The target is Immunity protein 22 from the Chryseobacterium group, possibly a single domain of it.

Target sequence: MGLLSNILWAFQKKGYSSIEDFNKEITDYQTRILKEKASWEPHKVVIDAPEINVCYEAWIKGKEDIAVNETIIGDENEVFSEDNSDYDMFQVEFCAKLKADNGANFTALDLMYQLHNQVSHKELGDHIFFEGLTANDTEEQDNDLPLYFMYLGS

Starting minibinder: GLTPQEQFFVAYRAADAEYQRAFDIYWRARYDKSVTPAELEALKAEVQALRKKLKGMRKYARERGWRPQ

This is the structural model for those sequences.
């Protein structure tokens, strides 16, 4: 099951310091693409948990571009090896821990705002369009937090 | 018909789609207790091979001044 797959958004290399500014931009984006009023429901609760992990791939220049709330997947020596380098950048799998702004659950706006700012300083290549989250649907895991994978499209 | 650059972009998108599918399979397998360590390593190796293929394709494009997005 893909969460939020109906939300139209194109990630940008621009962070937002105001959630209200972000909400205006994502609303305007959806209106432009759909050529009608957006059916965007920013205050709808979409994940009923106070903290989650979200995985995604992105390109960075080096270890200094890893955010404080991120870990990387894989052996650091292999990930940052010359064999995995392409034009001064490395394609890296990240796991980011996100905390709901209200301390209880994620609204659609809160989640999209955090996801946007989480990757705004990273290179996404051709894959800048949000295509939803999918929950880890495997059997029981030794994982304390809900785990999602963020799909990005071209 | 398609220019050489347009033909390259079609091939590149196909290879990238193959990479994305292999990565999704690998990601799900990492959290699947029925997958053996040997099976997981084979899936990881396939992902790594596809990354190398895409890296070579990007190099080919750069040598010709063709920029992927």
């Amino acid at each position: 099951m893909g969460l939020l797959s109906n939300i139209l958004w194109a990630f940008q290399k621009k962070g937002y310091s105001s959630i209200e500014d972000f909400n205006k931009e994502i609303t305007d984006y959806q209106t432009r693409i759909l050529k009608e009023k957006a059916s965007w429901e920013p205050h709808k609760v979409v994940i009923d948990a106070p903290e989650i992990n979200v995985c995604y791939e992105a390109w960075i220049k080096g270890k200094e571009d890893i955010a404080v709330n991120e870990t990387i997947i894989g052996d650091e020596n292999e990930v940052f090896s010359e064999d995995n380098s392409d034009y001064d950048m490395f394609q890296v799998e990240f796991c980011a821990k996100l905390k709901a702004d209200n301390g209880a659950n994620f609204t659609a706006l809160d989640l999209m705002y955090q996801l946007h700012n989480q990757v705004s300083h990273k290179e996404l290549g051709d894959h800048i369009f949000f295509e939803g989250l999918t929950a880890n649907d495997t059997e029981e895991q030794d994982n304390d937090l809900p785990l999602y994978f963020m799909y990005l499209g071209s | 018909g398609l220019t050489p650059q347009e033909q390259f972009f079609v091939a590149y998108r196909a290879a990238d789609a193959e990479y994305q599918r292999a990565f999704d399979i690998y990601w799900r397998a990492r959290y699947d207790k029925s997958v053996t360590p040997a099976e997981l390593e084979a899936l990881k190796a396939e992902v790594q091979a596809l990354r190398k293929k895409l890296k070579g394709m990007r190099k080919y494009a750069r040598e010709r001044g063709w920029r992927p997005q």

Every structure and outcome here is a computed prediction, and no affinity has been measured.

The first candidate carries R28Q, in the binder's first helix, where Arg28 only brushes the target's Thr134 and Tyr151. This edit is predicted to worsen binding greatly, so the starting design remains the current lead. The variant cannot be placed reliably on the target. Losing a positive charge near an acidic surface may matter, but such light contacts do not explain the size of the drop.

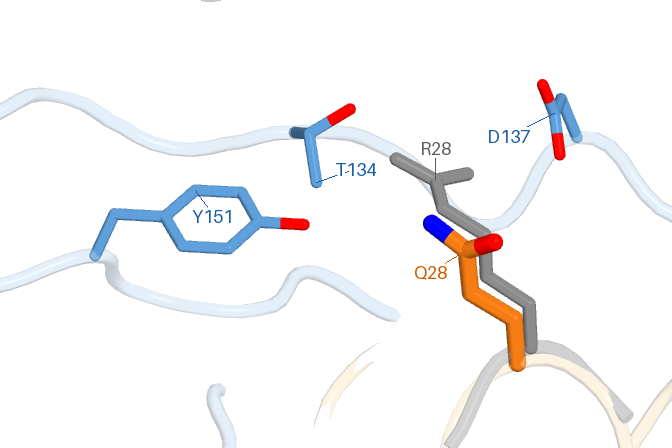
R28Q laid onto the earlier pose near Thr134, Asp137 and Tyr151, with the old side chain gray, the new one orange and target residues blue. Throughout, dashed lines are the polar contacts of just the one model drawn; the discussion ignores those that don't recur across predictions.

Next come Y12Q and Q69E. Tyr12, in the first helix, grazes the target's Asp126, and the terminal Gln69 hydrogen-bonds to it through the backbone. Predicted affinity stands far below that of the current lead, and no dependable pose emerges. Glu69 might be repelled by Asp126, though either edit could be responsible.

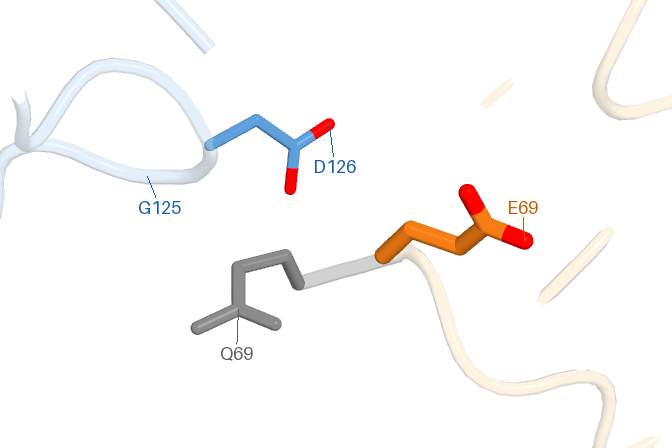
Q69E laid onto the earlier pose beside target Gly125 and Asp126.

R67M changes a residue in the binder's tail that has no lasting contact with the target. After this edit, predicted affinity is higher, and the candidate becomes the current lead. Met67 lightly touches the target's Tyr87. Elsewhere, binder Arg51 gains a hydrogen bond to Asn84, while binder Lys55 lets go of Asp83 and Asp86. Methionine may suit the aromatic neighbor, but the contacts do not clearly account for the gain.

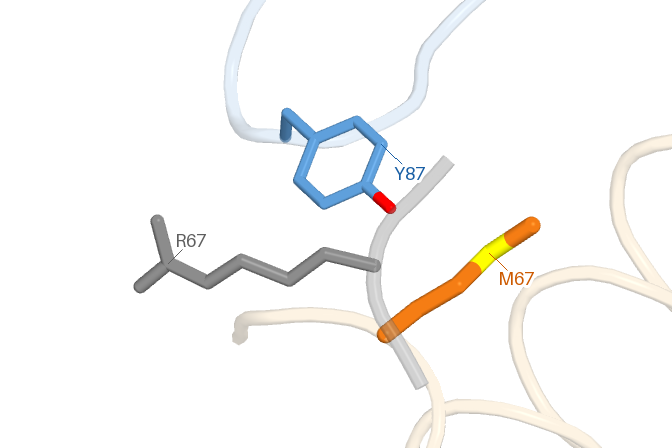
R67M beside target Tyr87.

In the first helix, D16T replaces an aspartate that rests against the target's His127 and hydrogen-bonds to it. The model expects binding to fall sharply and finds no convincing pose. Threonine is uncharged and branches close to the backbone, so it probably cannot reproduce the carboxylate's bond to the histidine.

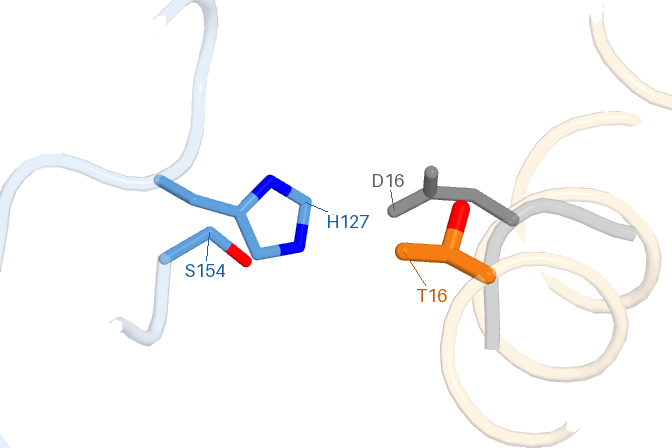
D16T with target His127 and Ser154.

D16A and Y19F are tried together. Asp16 holds the target's His127, while Tyr19, a helical turn along, lies against the target's Glu57 and hydrogen-bonds to it. This binder is predicted to bind far more weakly than the current lead, with no settled position. Both edits remove hydrogen-bonding groups. Since changing Asp16 alone is already costly, the value of the tyrosine hydroxyl remains unknown.

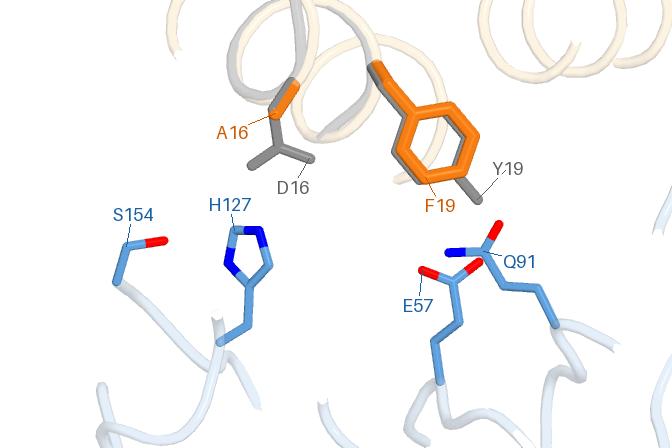
Y19F and D16A laid onto the earlier pose near target Glu57, Gln91, His127 and Ser154.

Consider F23A with K55M. Phe23, in the first helix, covers the target's strand residues Glu57 and Glu93. Lys55, in the second, hydrogen-bonds to the backbone of the target's Glu82 and Ser85. The pair worsens predicted binding severely and leaves the pose uncertain. Alanine gives up the ring's surface and methionine cannot make lysine's bonds, so either could contribute.

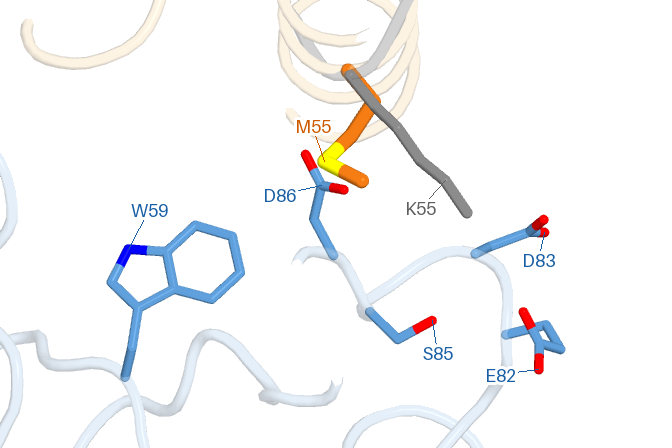
K55M laid onto the earlier pose near target Trp59, Glu82, Asp83, Ser85 and Asp86.

R30E reverses the charge of a first-helix arginine that leans on the target's Ile73 and forms a salt bridge with its Glu93. Modelled affinity stands far below that of the current lead, and the binder has no reliable placement. The likely cause is that attraction to Glu93 becomes repulsion.

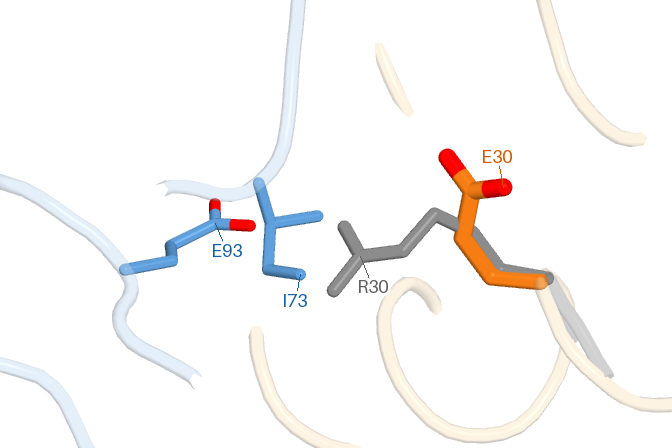
R30E laid onto the earlier pose by target Ile73 and Glu93.

W27I and Y31S alter neighboring turns of the first helix. Trp27 sits against the target's Cys55, Tyr56 and Phe149. Tyr31 lies on its Leu147 and Phe149, with a backbone hydrogen bond to Thr138. After these edits, predicted affinity is much lower. Ile27 keeps only Phe149, and Ser31 trades the tyrosine's contacts for a hydrogen bond to Asn136. Shrinking both side chains probably leaves this hydrophobic patch poorly covered.

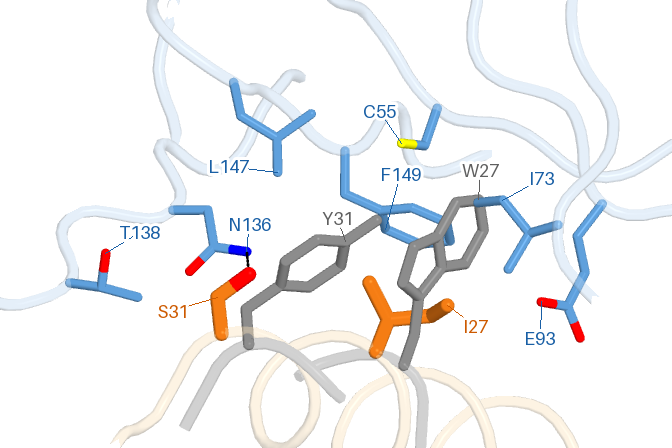
Y31S and W27I among target Cys55, Asn136, Thr138, Leu147 and Phe149.

Another candidate combines D32S and R58V. Asp32, in the binder's connecting loop, has no persistent target partner. Arg58, in the second helix, lies along the target's Trp59 and Tyr87 and pairs with its Asp86. The model expects binding to fall steeply and offers no trustworthy pose. Valine lacks both the reach and the charge of arginine, making R58V the likelier cause, although it is not tested alone.

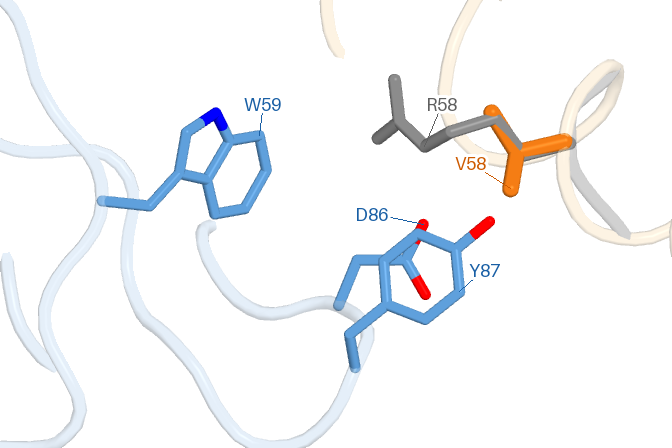
R58V laid onto the earlier pose near target Trp59, Asp86 and Tyr87.

R51K exchanges one basic residue for another in the second helix. Arg51 forms salt bridges with the target's Glu57 and Glu93, hydrogen-bonds to its Asn84 and touches its Gln91. This binder is predicted to bind more strongly and takes over as the current lead, retaining R67M. Lys51 keeps the Asn84 and Gln91 contacts but loses the salt bridges. The slimmer side chain may fit more easily, but the contacts alone do not explain the improvement.

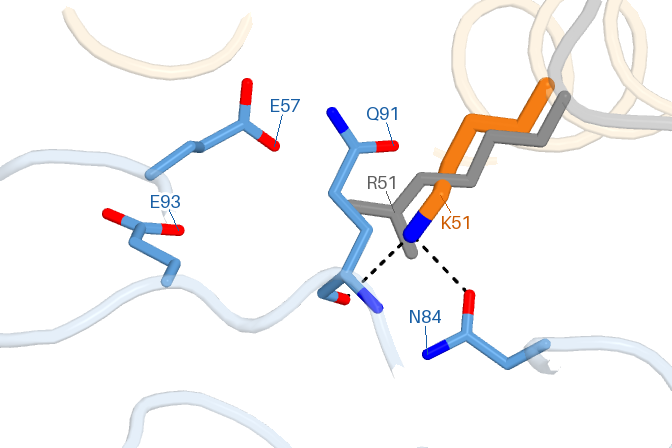
R51K with target Glu57, Asn84, Gln91 and Glu93.

Consider D16T again, now alongside Lys51, with Asp16 still hydrogen-bonded to the target's His127. The edit greatly worsens predicted binding, and once more the pose is unresolved. The repeat supports the inference that this bond helps position the first helix.

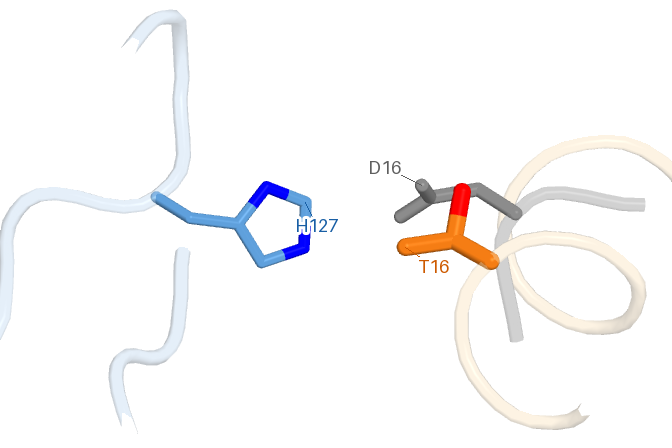
D16T beside target His127.

K33P changes a lysine in the binder's connecting loop that rests against the target's Glu140. Computed affinity stands below that of the current lead. Pro33 makes no lasting contact, and binder Arg28 loses a hydrogen bond to the target's Thr134. Both the missing long side chain and proline's restricted backbone could play a part.

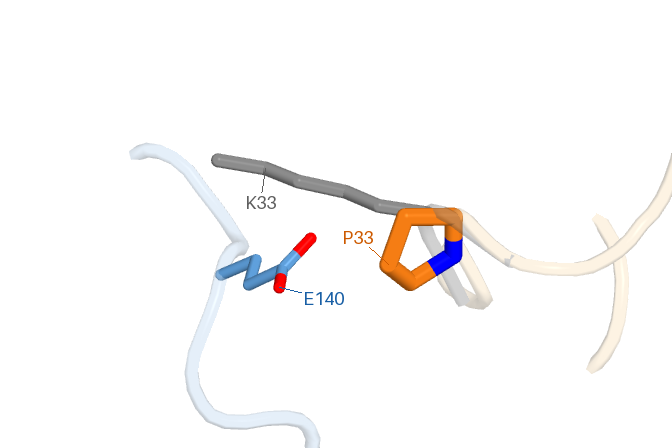
K33P near target Glu140.

K33Q puts a flexible, neutral residue in place of the same lysine next to the target's Glu140. After this edit, predicted affinity is lower. Gln33 also fails to hold Glu140, which suggests that losing this contact matters even without proline's rigidity.

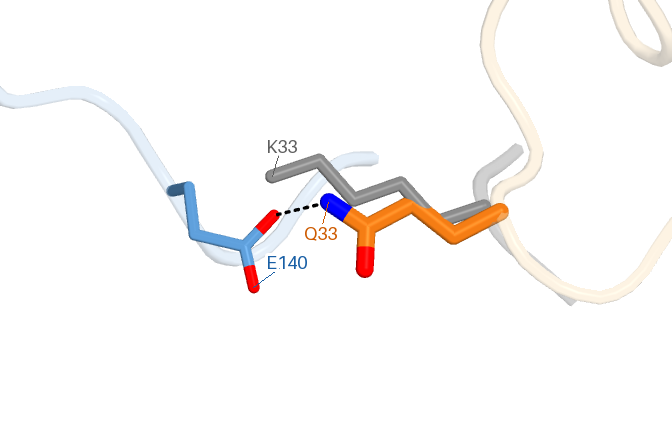
K33Q near target Glu140.

R62E arrives with Q69R. Arg62, in the second helix, forms a salt bridge with the target's Asp86 and lies against its Tyr87, which Gln69 just reaches. For this pair, the model expects a large fall in binding and cannot place the binder with confidence. Repulsion between Glu62 and Asp86 is plausible, but the effect of Arg69 cannot be separated out.

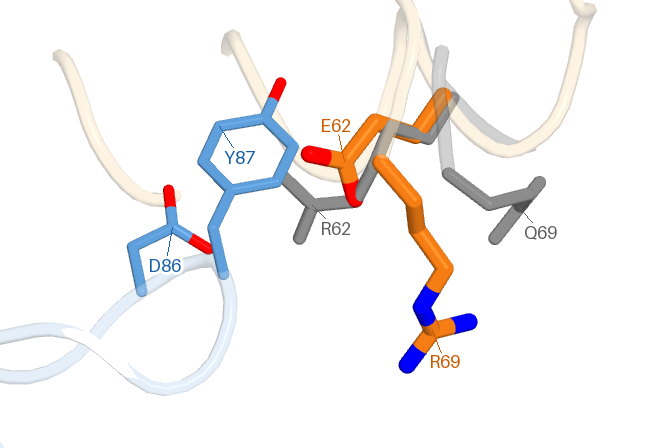
R62E and Q69R laid onto the earlier pose by target Asp86 and Tyr87.

F23S removes the first-helix ring that contacts the target's Glu57, Glu93 and Phe149. This binder is predicted to bind more weakly than the current lead. Ser23 only skims Glu93, while binder Trp27 picks up the target's Cys55 and binder Arg30 its Ile73. These additions apparently do not make up for the surface the ring covered.

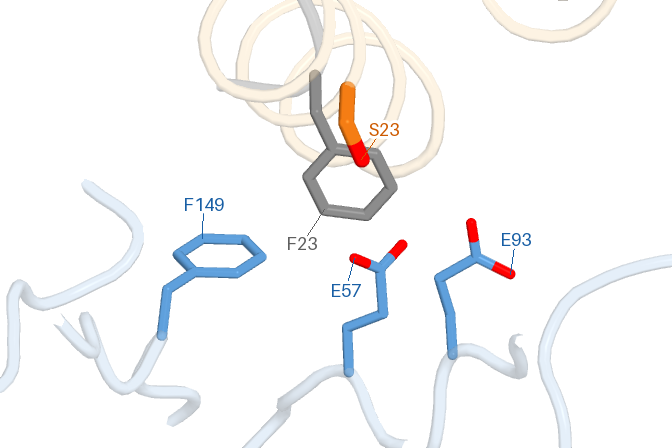
F23S with target Glu57, Glu93 and Phe149.

Consider W27R with A61G. In the current lead, Trp27 touches the target's Asn136, Leu147, Tyr148 and Phe149, while Ala61, in the second helix, has no steady partner. The pair improves predicted binding, and this candidate becomes the current lead. Arg27 stays against Phe149 and hydrogen-bonds to the backbone of Met150, while Gly61 remains out of contact.

Binder Arg28 and Tyr31 now also reach Phe149, and Tyr19 reaches Gln91, although Phe23 leaves Phe149 and Arg28 loses its bond to Thr134. Arginine may suit this site because it offers a long packing surface with a polar tip, but neither edit is isolated.

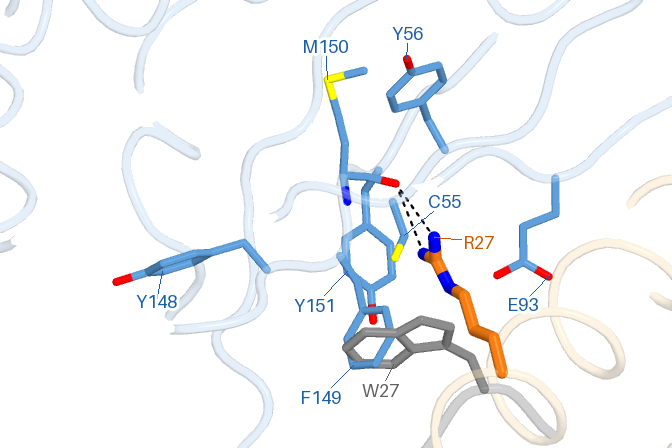
W27R among target Cys55, Glu93, Tyr148, Phe149 and Met150.

Y31F and K33Y are made together. Tyr31 contacts the target's Asn136, Glu140, Leu147 and Phe149 and bonds to Thr138 through its backbone, while Lys33 rests on Glu140. Predicted affinity stands about level with that of the current lead, so the edits are not carried forward. Phe31 keeps everything but Glu140, and Tyr33 lies against Thr138 and Glu140. The hydroxyl at 31 and the charge at 33 may be dispensable when packing is preserved, though the edits could offset each other.

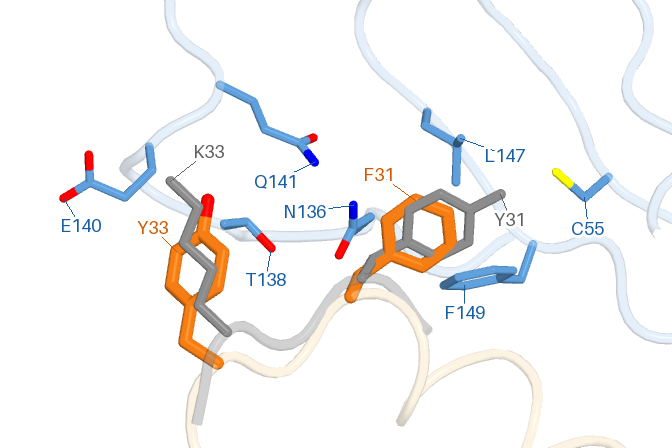
Y31F and K33Y near target Asn136, Thr138, Glu140, Leu147 and Phe149.

The best design overall carries W27R, R51K, A61G and R67M. It has a confidently modelled interface and is predicted to bind far better than the starting design.

Final sequence: GLTPQEQFFVAYRAADAEYQRAFDIYRRARYDKSVTPAELEALKAEVQALKKKLKGMRKYGRERGWMPQ

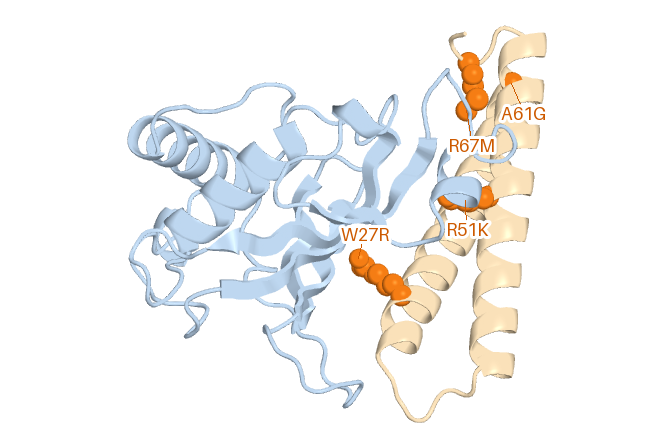
The final complex, with the target pale blue, the binder pale orange and the side chains that differ from the start as orange spheres.

Along the binder's first helix, the predictions favor Asp16 facing the target's His127, a large ring at 23 over its Glu57 and Glu93, and Arg30 paired with Glu93. Around the target's Phe149, they favor keeping Arg28, an aromatic residue at 31 and a long side chain at 27, with arginine preferred when accompanied by Gly61. Binder position 33 fares best with a residue that stays against the target's Glu140.

On the second helix, the predictions favor basic side chains facing the target's acidic loop from Glu82 to Tyr87, with lysine preferred to arginine at 51. Lys55, Arg58 and Arg62 look worth keeping, as does Tyr19 on the first helix, though each is changed only in a paired edit. In the tail, methionine is favored over arginine at 67. The predictions argue against placing acidic residues opposite the target's carboxylates, replacing the interface rings with small side chains, or giving up the bond to His127.